# Fitting a nanobody to gamma-glutamylcyclotransferase

Our nanobody covers a largely helical surface of gamma-glutamylcyclotransferase from Leptolyngbya, where arginines lie among aromatic rings, with glutamates off to one side. Every structure here is computed rather than measured, as is every judgment that binding rises, falls or holds.

The target: MVIRVFVYGSLKPGEVNYKRYCQGRVTSEEEAIARGDLYDFPHLGYPAMTGGSSLVYGYVLSFDDPTLLQSLDWLEEYDPHRPVEENEYYREIIEVEGCDRQPLGQAWCYLMHPDKILTLRGVQVASGKWASRQAFFPDAV

The starting nanobody, our first working design: QVQLQESGGGLVQPGGSLRLSCAASGSDFSRNDMGWYRQPPGKQREWVATITRGGLINYADSVKGRFAISRDNAKNTVYLQMNDLKPEDTAVYYCNAIRKAVDSWGQGTQVTVSS

A model of the two together, with the target as the first chain:
């Protein structure tokens, strides 16, 4: 079965976690847009998405190996057997669109509860586009 | 916080093999995804391999088929078996523990492939 995940942060092609988890395991990647609000956590170095009416730009990654989805759940600190408030992210199926705004169907998306955005002092990203700011390797000593 | 220490580097002839080890302490190793990076002379650090806590493995194209990453959760250790080594594999090799916010890194071990 094909699994589709909309990614908007560190799992996007060109970001650090794409190579670590997705490279060589996805069957396709498509630029895509989803409805929602995008937040950055400058002190944490990763973004989150909530429900909302804005546009969030990212990719749909397609794959057929459910062990990859399990690995993404672990990276996102999502366990479906825990209460939502104990998870950093949760997964939902969302509608996605292509860059021409035509429907691309449904995909999984990792979302954060709005209360957690407040607790973590998220800053809304009005452009709907997130990219890492820093070289991946911090200066050692 | 997890602390990482690499070992097993050295000088080897082309076509040879080395096995790198990375011992982890100070955290629950079984809950970490682990990886290896390398920094060739005069170049930026580049990704080599990742092994997740569930055993999913990815390799950079340049090492696929020659390198094998593995982990032993009982010993809190990740390994990189490097076979058919080439001069372009010369680098400082770094172990890392993957974190959503900030990865943890070891101090590196030198691998030199030279005749």
């Amino acid at each position: 079965m094909v699994i589709r995940v909309f990614v908007y942060g560190s799992l996007k092609p060109g970001e650090v976690n794409y190579k670590r988890y997705c490279q060589g395991r996805v069957t396709s990647e498509e630029e895509a847009i989803a409805r929602g609000d995008l937040y950055d956590f400058p002190h944490l170095g990763y973004p989150a998405m909530t429900g909302g009416s804005s546009l969030v730009y990212g990719y749909v990654l397609s794959f057929d190996d459910p062990t990859l989805l399990q690995s993404l759940d672990w990276l996102e600190e999502y366990d479906p057997h825990r209460p939502v408030e104990e998870n950093e992210y949760y997964r939902e199926i969302i509608e996605v669109e292509g860059c021409d705004r035509q429907p691309l169907g449904q995909a999984w998306c990792y979302l954060m509860h709005p209360d957690k955005i407040l607790t973590l002092r998220g800053v809304q990203v009005a452009s709907g586009k997130w990219a890492s700011r820093q070289a991946f390797f911090p200066d050692a000593v | 916080q997890v602390q990482l220490q690499e070992s097993g580097g050295g000088l080897v002839q082309p076509g040879g093999s080395l096995r790198l080890s990375c011992a982890a302490s100070g955290s629950d190793f079984s809950r970490n995804d682990m990886g290896w990076y390398r920094q060739p002379p005069g170049k930026q650090r580049e990704w080599v391999a990742t092994i997740t806590r569930g055993g999913l493995i990815n390799y950079a194209d340049s090492v696929k088929g020659r390198f094998a990453i593995s982990r032993d959760n009982a010993k809190n250790t990740v390994y990189l078996q490097m076979n058919d080594l080439k001069p372009e594999d010369t680098a400082v090799y770094y172990c890392n523990a993957i974190r959503k916010a900030v990865d943890s890194w070891g101090q590196g071990t030198q691998v030199t492939v030279s005749s």

Numbering runs sequentially along each chain, without an antibody scheme. Residues are the nanobody's unless I call them the target's.

## p.Asp33Glu/p.Ile98Leu

In CDR1, Asp33 hydrogen-bonds to target Tyr21; in CDR3, Ile98 rests against target Arg20. This variant is predicted to lose much of its affinity. No reliable pose emerges. Glutamate may overreach the tyrosine, but we cannot separate the swaps.

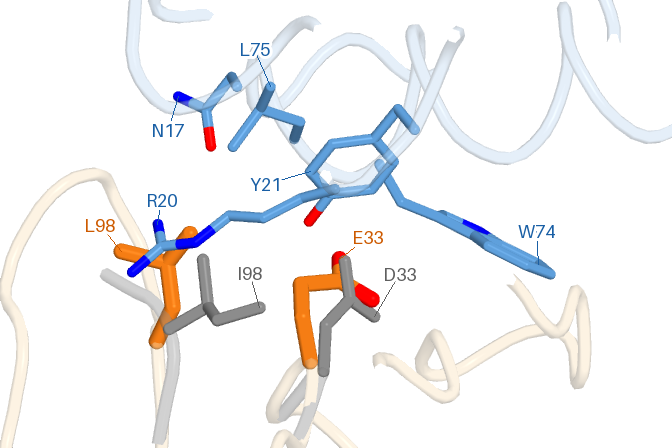
Here p.Asp33Glu/p.Ile98Leu overlays the earlier pose, with old side chains gray, new ones orange, and target residues, including Arg20 and Tyr21, blue. In every panel, a dashed line is a polar contact in that particular model; a bond that most other predictions lack is treated as absent in the text.

## p.Asn58Tyr/p.Tyr59Phe

In CDR2, Asn58 hydrogen-bonds to target Arg25 and the backbone of target Arg20 and Tyr21, while Tyr59 grazes target Gln23. Predicted binding trails the working design's badly. The pose is uncertain; a ring probably cannot reproduce the small amide's bonds.

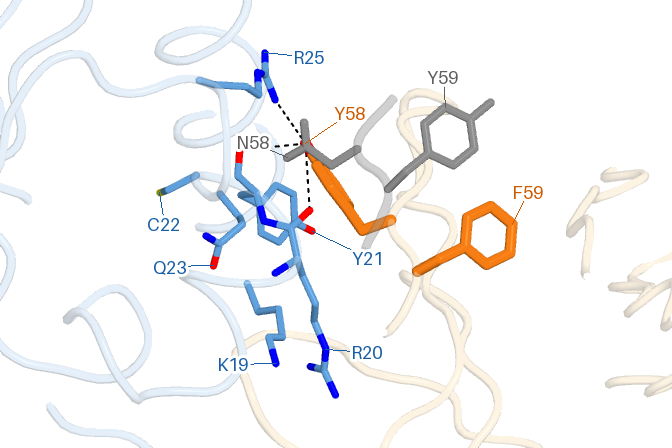
We see p.Asn58Tyr/p.Tyr59Phe beside target Arg20, Gln23 and Arg25.

## p.Ile57Trp/p.Asn58Gln

Now we lengthen that amide and enlarge Ile57, whose backbone bonds to target Arg25. The model expects greatly diminished binding. It offers no trustworthy contacts, but one extra carbon could misplace the amide.

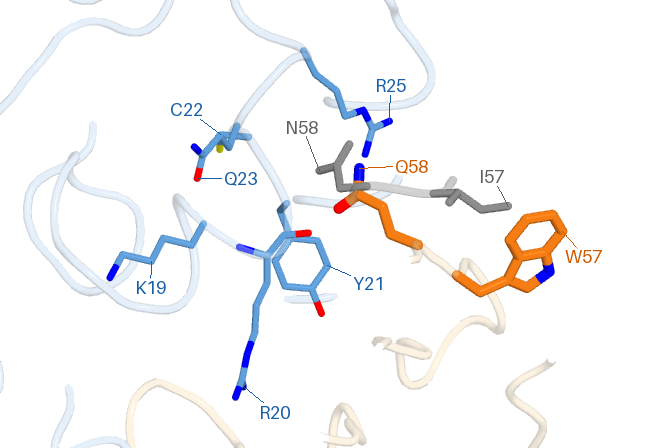
This is p.Ile57Trp/p.Asn58Gln near target Tyr21 and Arg25.

## p.Asp33Gly/p.Leu56Ile

Asp33 meets target Tyr21, and CDR2's Leu56 lies against target Arg25 and Leu68. This design is predicted to lose affinity sharply. It finds no settled pose, perhaps because glycine has no side chain to offer the tyrosine.

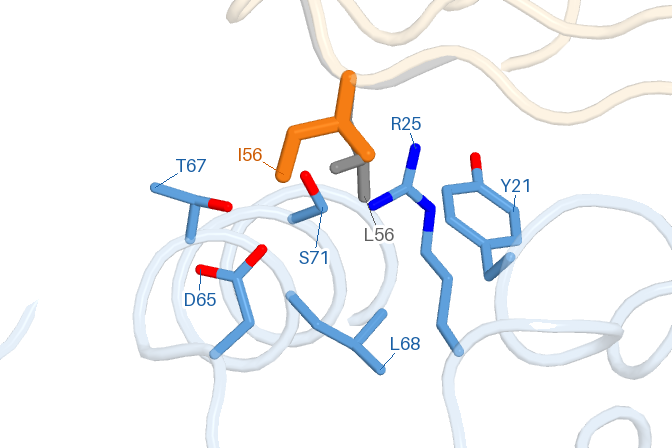
On the earlier pose, p.Leu56Ile appears by target Arg25 and Leu68.

## p.Thr52Phe/p.Arg53Met

These CDR2 neighbours touch rings: Thr52 meets target Tyr21, and Arg53 target Trp74. Modelled binding falls far behind the working design's. Without a dependable pose, I can only suggest crowding by phenylalanine or the loss of arginine's polar tip.

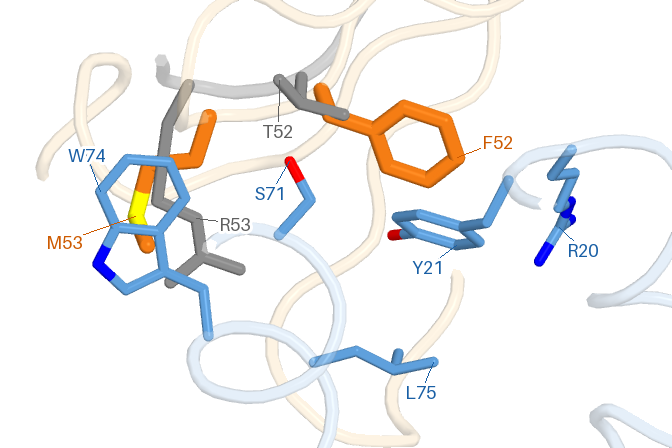
Here p.Thr52Phe/p.Arg53Met overlays the earlier pose near target Tyr21 and Trp74.

## p.Leu56Ile/p.Asn58Lys/p.Asp103Tyr

Leu56 and Asn58 both contact target Arg25, while CDR3's Asp103 forms a salt bridge with target Arg20. Given these swaps, we expect much weaker binding. The nanobody shifts: Ile56 has no steady partner, Lys58 meets target Ala140 and Val141, and Tyr103 meets target Val16, Phe136 and Phe137. These contacts apparently cannot replace the original polar network.

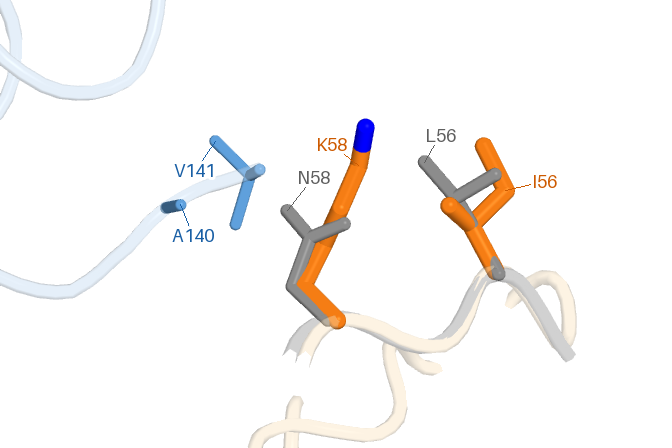
With the old binder on the new pose, p.Leu56Ile/p.Asn58Lys appears with target Ala140 and Val141.

## p.Ile57Tyr/p.Asp103Glu

Ile57 holds target Arg25 through its backbone, and Asp103 pairs with target Arg20. The prediction is a large loss of affinity. No clear pose explains it; since glutamate keeps the charge, I suspect the bulky tyrosine.

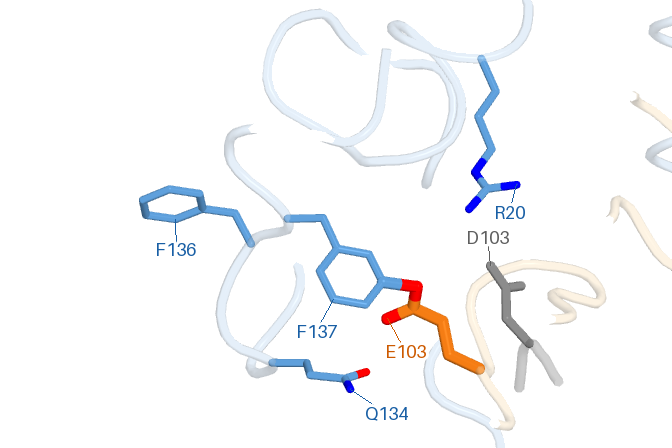
We see p.Asp103Glu with target Arg20 and Phe137.

## p.Asp33Leu/p.Asn96Glu

Asp33 bonds to target Tyr21, while CDR3's Asn96 only brushes target Arg20. Computed binding lags far behind the working design's. The placement is unresolved, but leucine's side chain cannot hydrogen-bond, and an acid elsewhere may be no substitute.

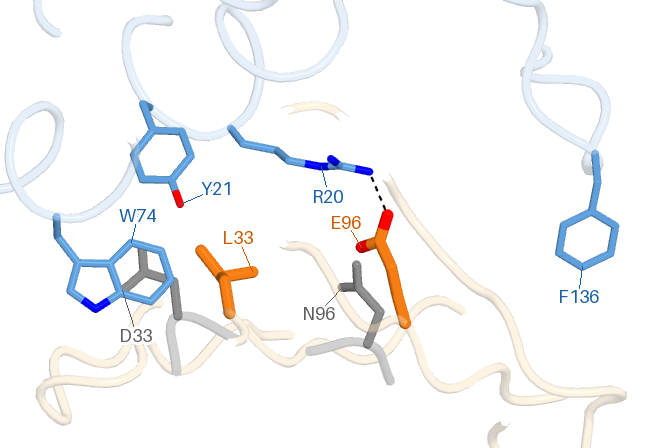
This is p.Asp33Leu/p.Asn96Glu near target Arg20 and Tyr21.

## p.Asn58Tyr/p.Lys100Val/p.Asp103Met

Asn58 and Asp103 engage target Arg20; CDR3's Lys100 pairs with target Glu76 and touches target Tyr46 and Tyr89. The model expects severely reduced binding. No convincing pose remains, plausibly because polar contacts disappear from both loops.

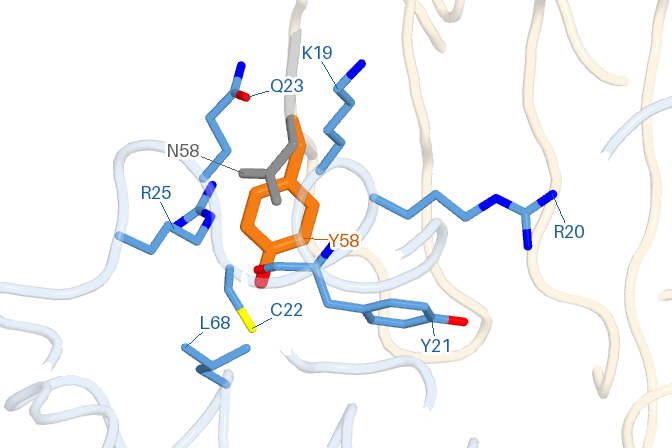
On the earlier pose, p.Asn58Tyr appears by target Arg20 and Arg25.

## p.Thr50Gln/p.Ala101Met

CDR2's Thr50 leans on target Arg20, and CDR3's Ala101 skims target Leu44 and Tyr46. This design is predicted to give up considerable affinity. Its pose is doubtful; either site may lack room for a longer side chain.

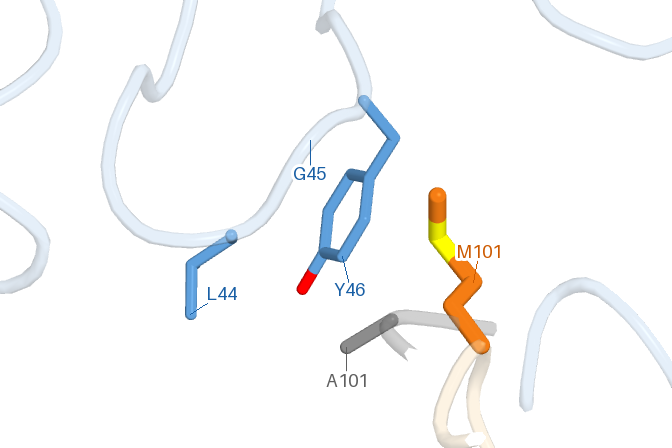
Here p.Ala101Met overlays the earlier pose near target Leu44 and Tyr46.

## p.Asn58Asp/p.Asp103Tyr

Asn58 bonds to target Arg20's backbone, and Asp103 pairs with its charge. Predicted binding sits far below the working design's. We have no secure pose, but the likely costs are a lost hydrogen-bond donor and a lost salt bridge.

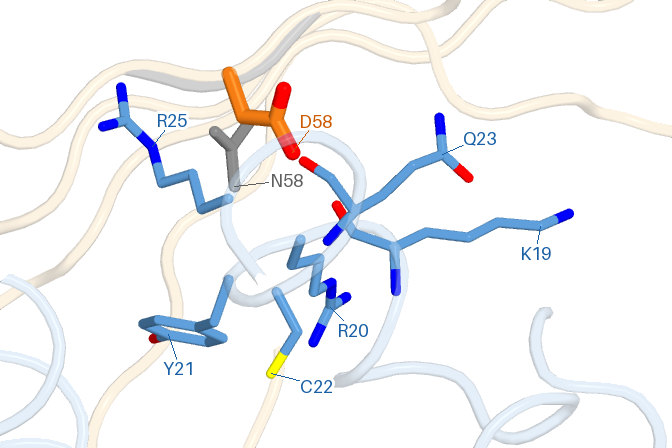
On the earlier pose, p.Asn58Asp appears beside target Arg20 and Tyr21.

## p.Thr50Ser/p.Leu56Ile/p.Ile98Ala

Thr50 and Ile98 both press against target Arg20, and Leu56 against target Arg25 and Leu68. Given these swaps, the model expects improved binding, and this becomes our working design.

Ser50 and Ala98 now only graze target Arg20, while Ile56 meets target Tyr21 and Arg25. Arg53 gains a hydrogen bond to target Trp74's backbone, and Asn58 trades the backbone of target Tyr21 for that of Lys19. Smaller side chains may let the loops settle around the target's arginine, though no single swap can claim the credit.

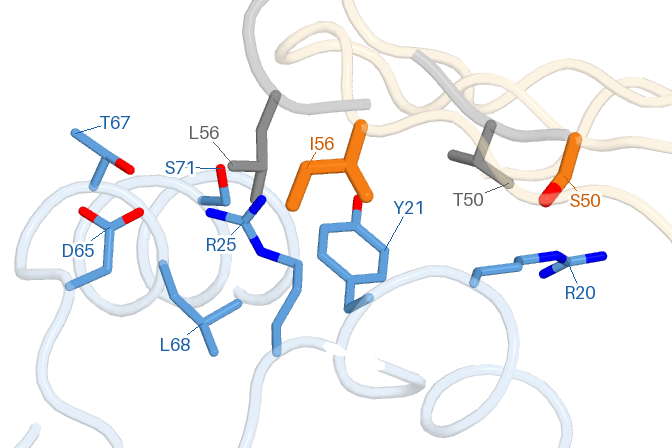
We see p.Thr50Ser/p.Leu56Ile with target Arg20, Tyr21 and Arg25.

## p.Tyr59Gln/p.Asp103Glu

Tyr59 hardly reaches target Gln23, and Asp103 bridges to target Arg20. This variant is predicted to gain affinity, so both swaps carry forward.

Gln59 has no lasting contact, Glu103 keeps the salt bridge, and the framework gains contacts: Tyr37 with target Phe137, Gln44 and Glu46 with target Pro138. The longer acid may permit that fit. It also makes Tyr57 the likelier culprit in our earlier Glu103 design, although the background has changed.

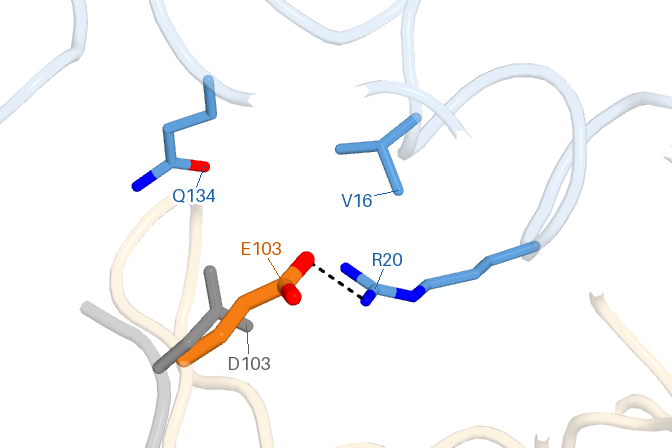
This is p.Asp103Glu beside target Val16, Arg20 and Gln134.

## p.Arg99Lys/p.Lys100Trp

In the current CDR3, Arg99 pairs with target Glu77, while Lys100 pairs with target Glu88 and touches target Tyr46. Modelled binding trails the working design's by a wide margin. No firm pose results; tryptophan probably suits this acidic patch poorly, and lysine may not match arginine's reach.

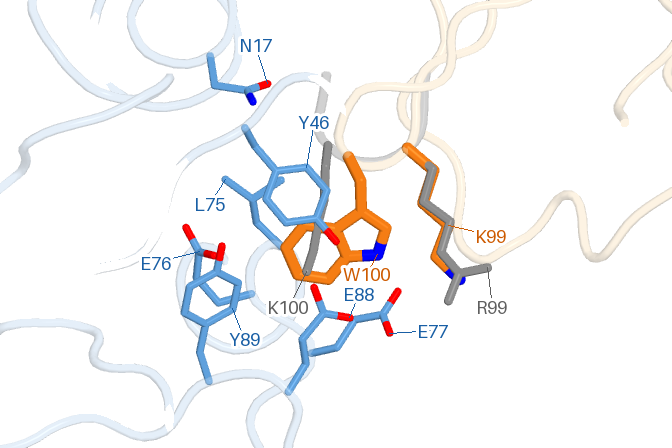
Here p.Arg99Lys/p.Lys100Trp overlays the earlier pose near target Glu77 and Glu88.

## p.Asn32Tyr/p.Gly54Ser

CDR1's Asn32 has no regular target partner, and CDR2's Gly54 just brushes target Trp74. The model expects stronger binding, and we keep both swaps.

Ser54 hydrogen-bonds to target Ser71 and nestles against target Trp74. Next door, Arg53 adds a hydrogen bond to target Tyr21 and contact with target Leu75. The small hydroxyl may steady this loop. Tyr32 still lacks a partner, but could contribute indirectly.

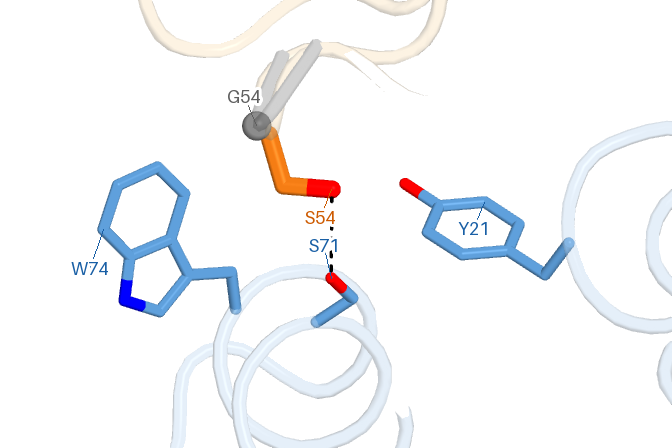
We see p.Gly54Ser with target Tyr21, Ser71 and Trp74.

## p.Ile56Trp/p.Asn58Glu

Ile56 lies against target Tyr21 and Arg25; Asn58 bonds to that arginine and the backbone of target Lys19 and Arg20. Affinity is predicted to drop steeply. The pose is unreliable; tryptophan may crowd the site, and glutamate cannot donate to backbone carbonyls.

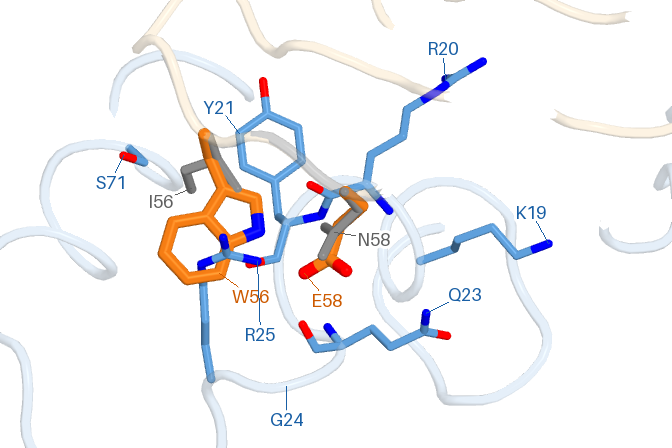
On the earlier pose, p.Ile56Trp/p.Asn58Glu appears by target Arg20, Tyr21 and Arg25.

## p.Arg53Lys/p.Lys100Arg/p.Ala101Gly

Arg53 engages target Tyr21, Trp74, Leu75 and Glu77. Lys100 meets target Tyr46 and Glu88, and Ala101 target Gly45 and Gln134. Predicted binding falls far short of the working design's.

Lys53 retains only target Trp74, Gly101 makes mere glancing contact, and Gln44 and Glu46 leave target Pro138. Arg100 keeps its salt bridge and adds target Glu76, Glu77 and Tyr89, apparently too little to compensate.

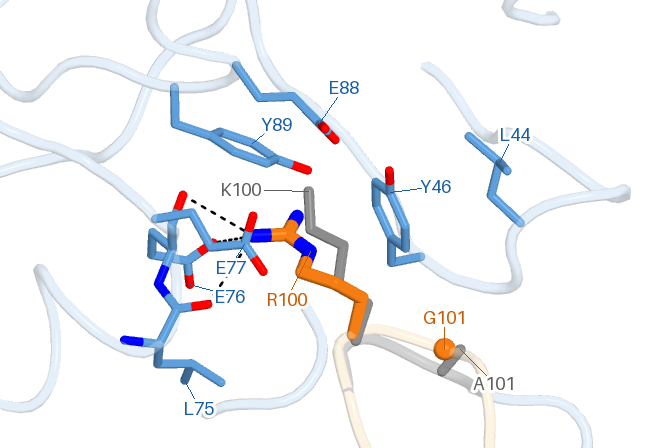
This is p.Lys100Arg/p.Ala101Gly near target Tyr46, Glu88 and Tyr89.

## p.Asn32Tyr/p.Thr50Ser/p.Gly54Ser/p.Leu56Ile/p.Tyr59Gln/p.Ile98Ala/p.Asp103Glu

Together, the retained swaps give our best design, with a confidently modelled interface and far better predicted binding than the start.

Its sequence: QVQLQESGGGLVQPGGSLRLSCAASGSDFSRYDMGWYRQPPGKQREWVASITRSGIINQADSVKGRFAISRDNAKNTVYLQMNDLKPEDTAVYYCNAARKAVESWGQGTQVTVSS

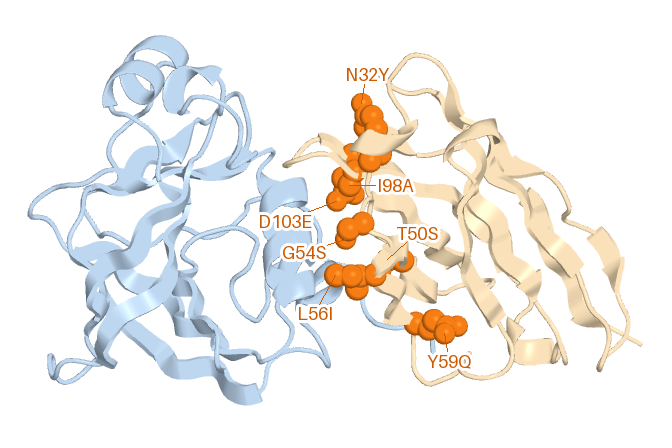
The whole complex shows the target pale blue, the nanobody pale orange, and the changed side chains as orange spheres.

So what does this target want? Around target Arg20 and Tyr21, the predictions favor Asp33 and Asn58 for hydrogen bonds, an acid at 103, compact hydrophobic Ile56, and small residues at 50 and 98. They favor Arg53 and Ser54 along the target helix bearing Ser71 and Trp74, and positive charges at 99 and 100 facing target Glu77 and Glu88. The framework, including Tyr37, Trp47 and Trp105, supports the target's C-terminal tail.

Because swaps always come in groups, the cautions are inferences. Still, the predictions favor leaving Asp33 and Asn58 alone, preserving the CDR3 salt bridges, and avoiding bulky rings at 52, 56 and 57.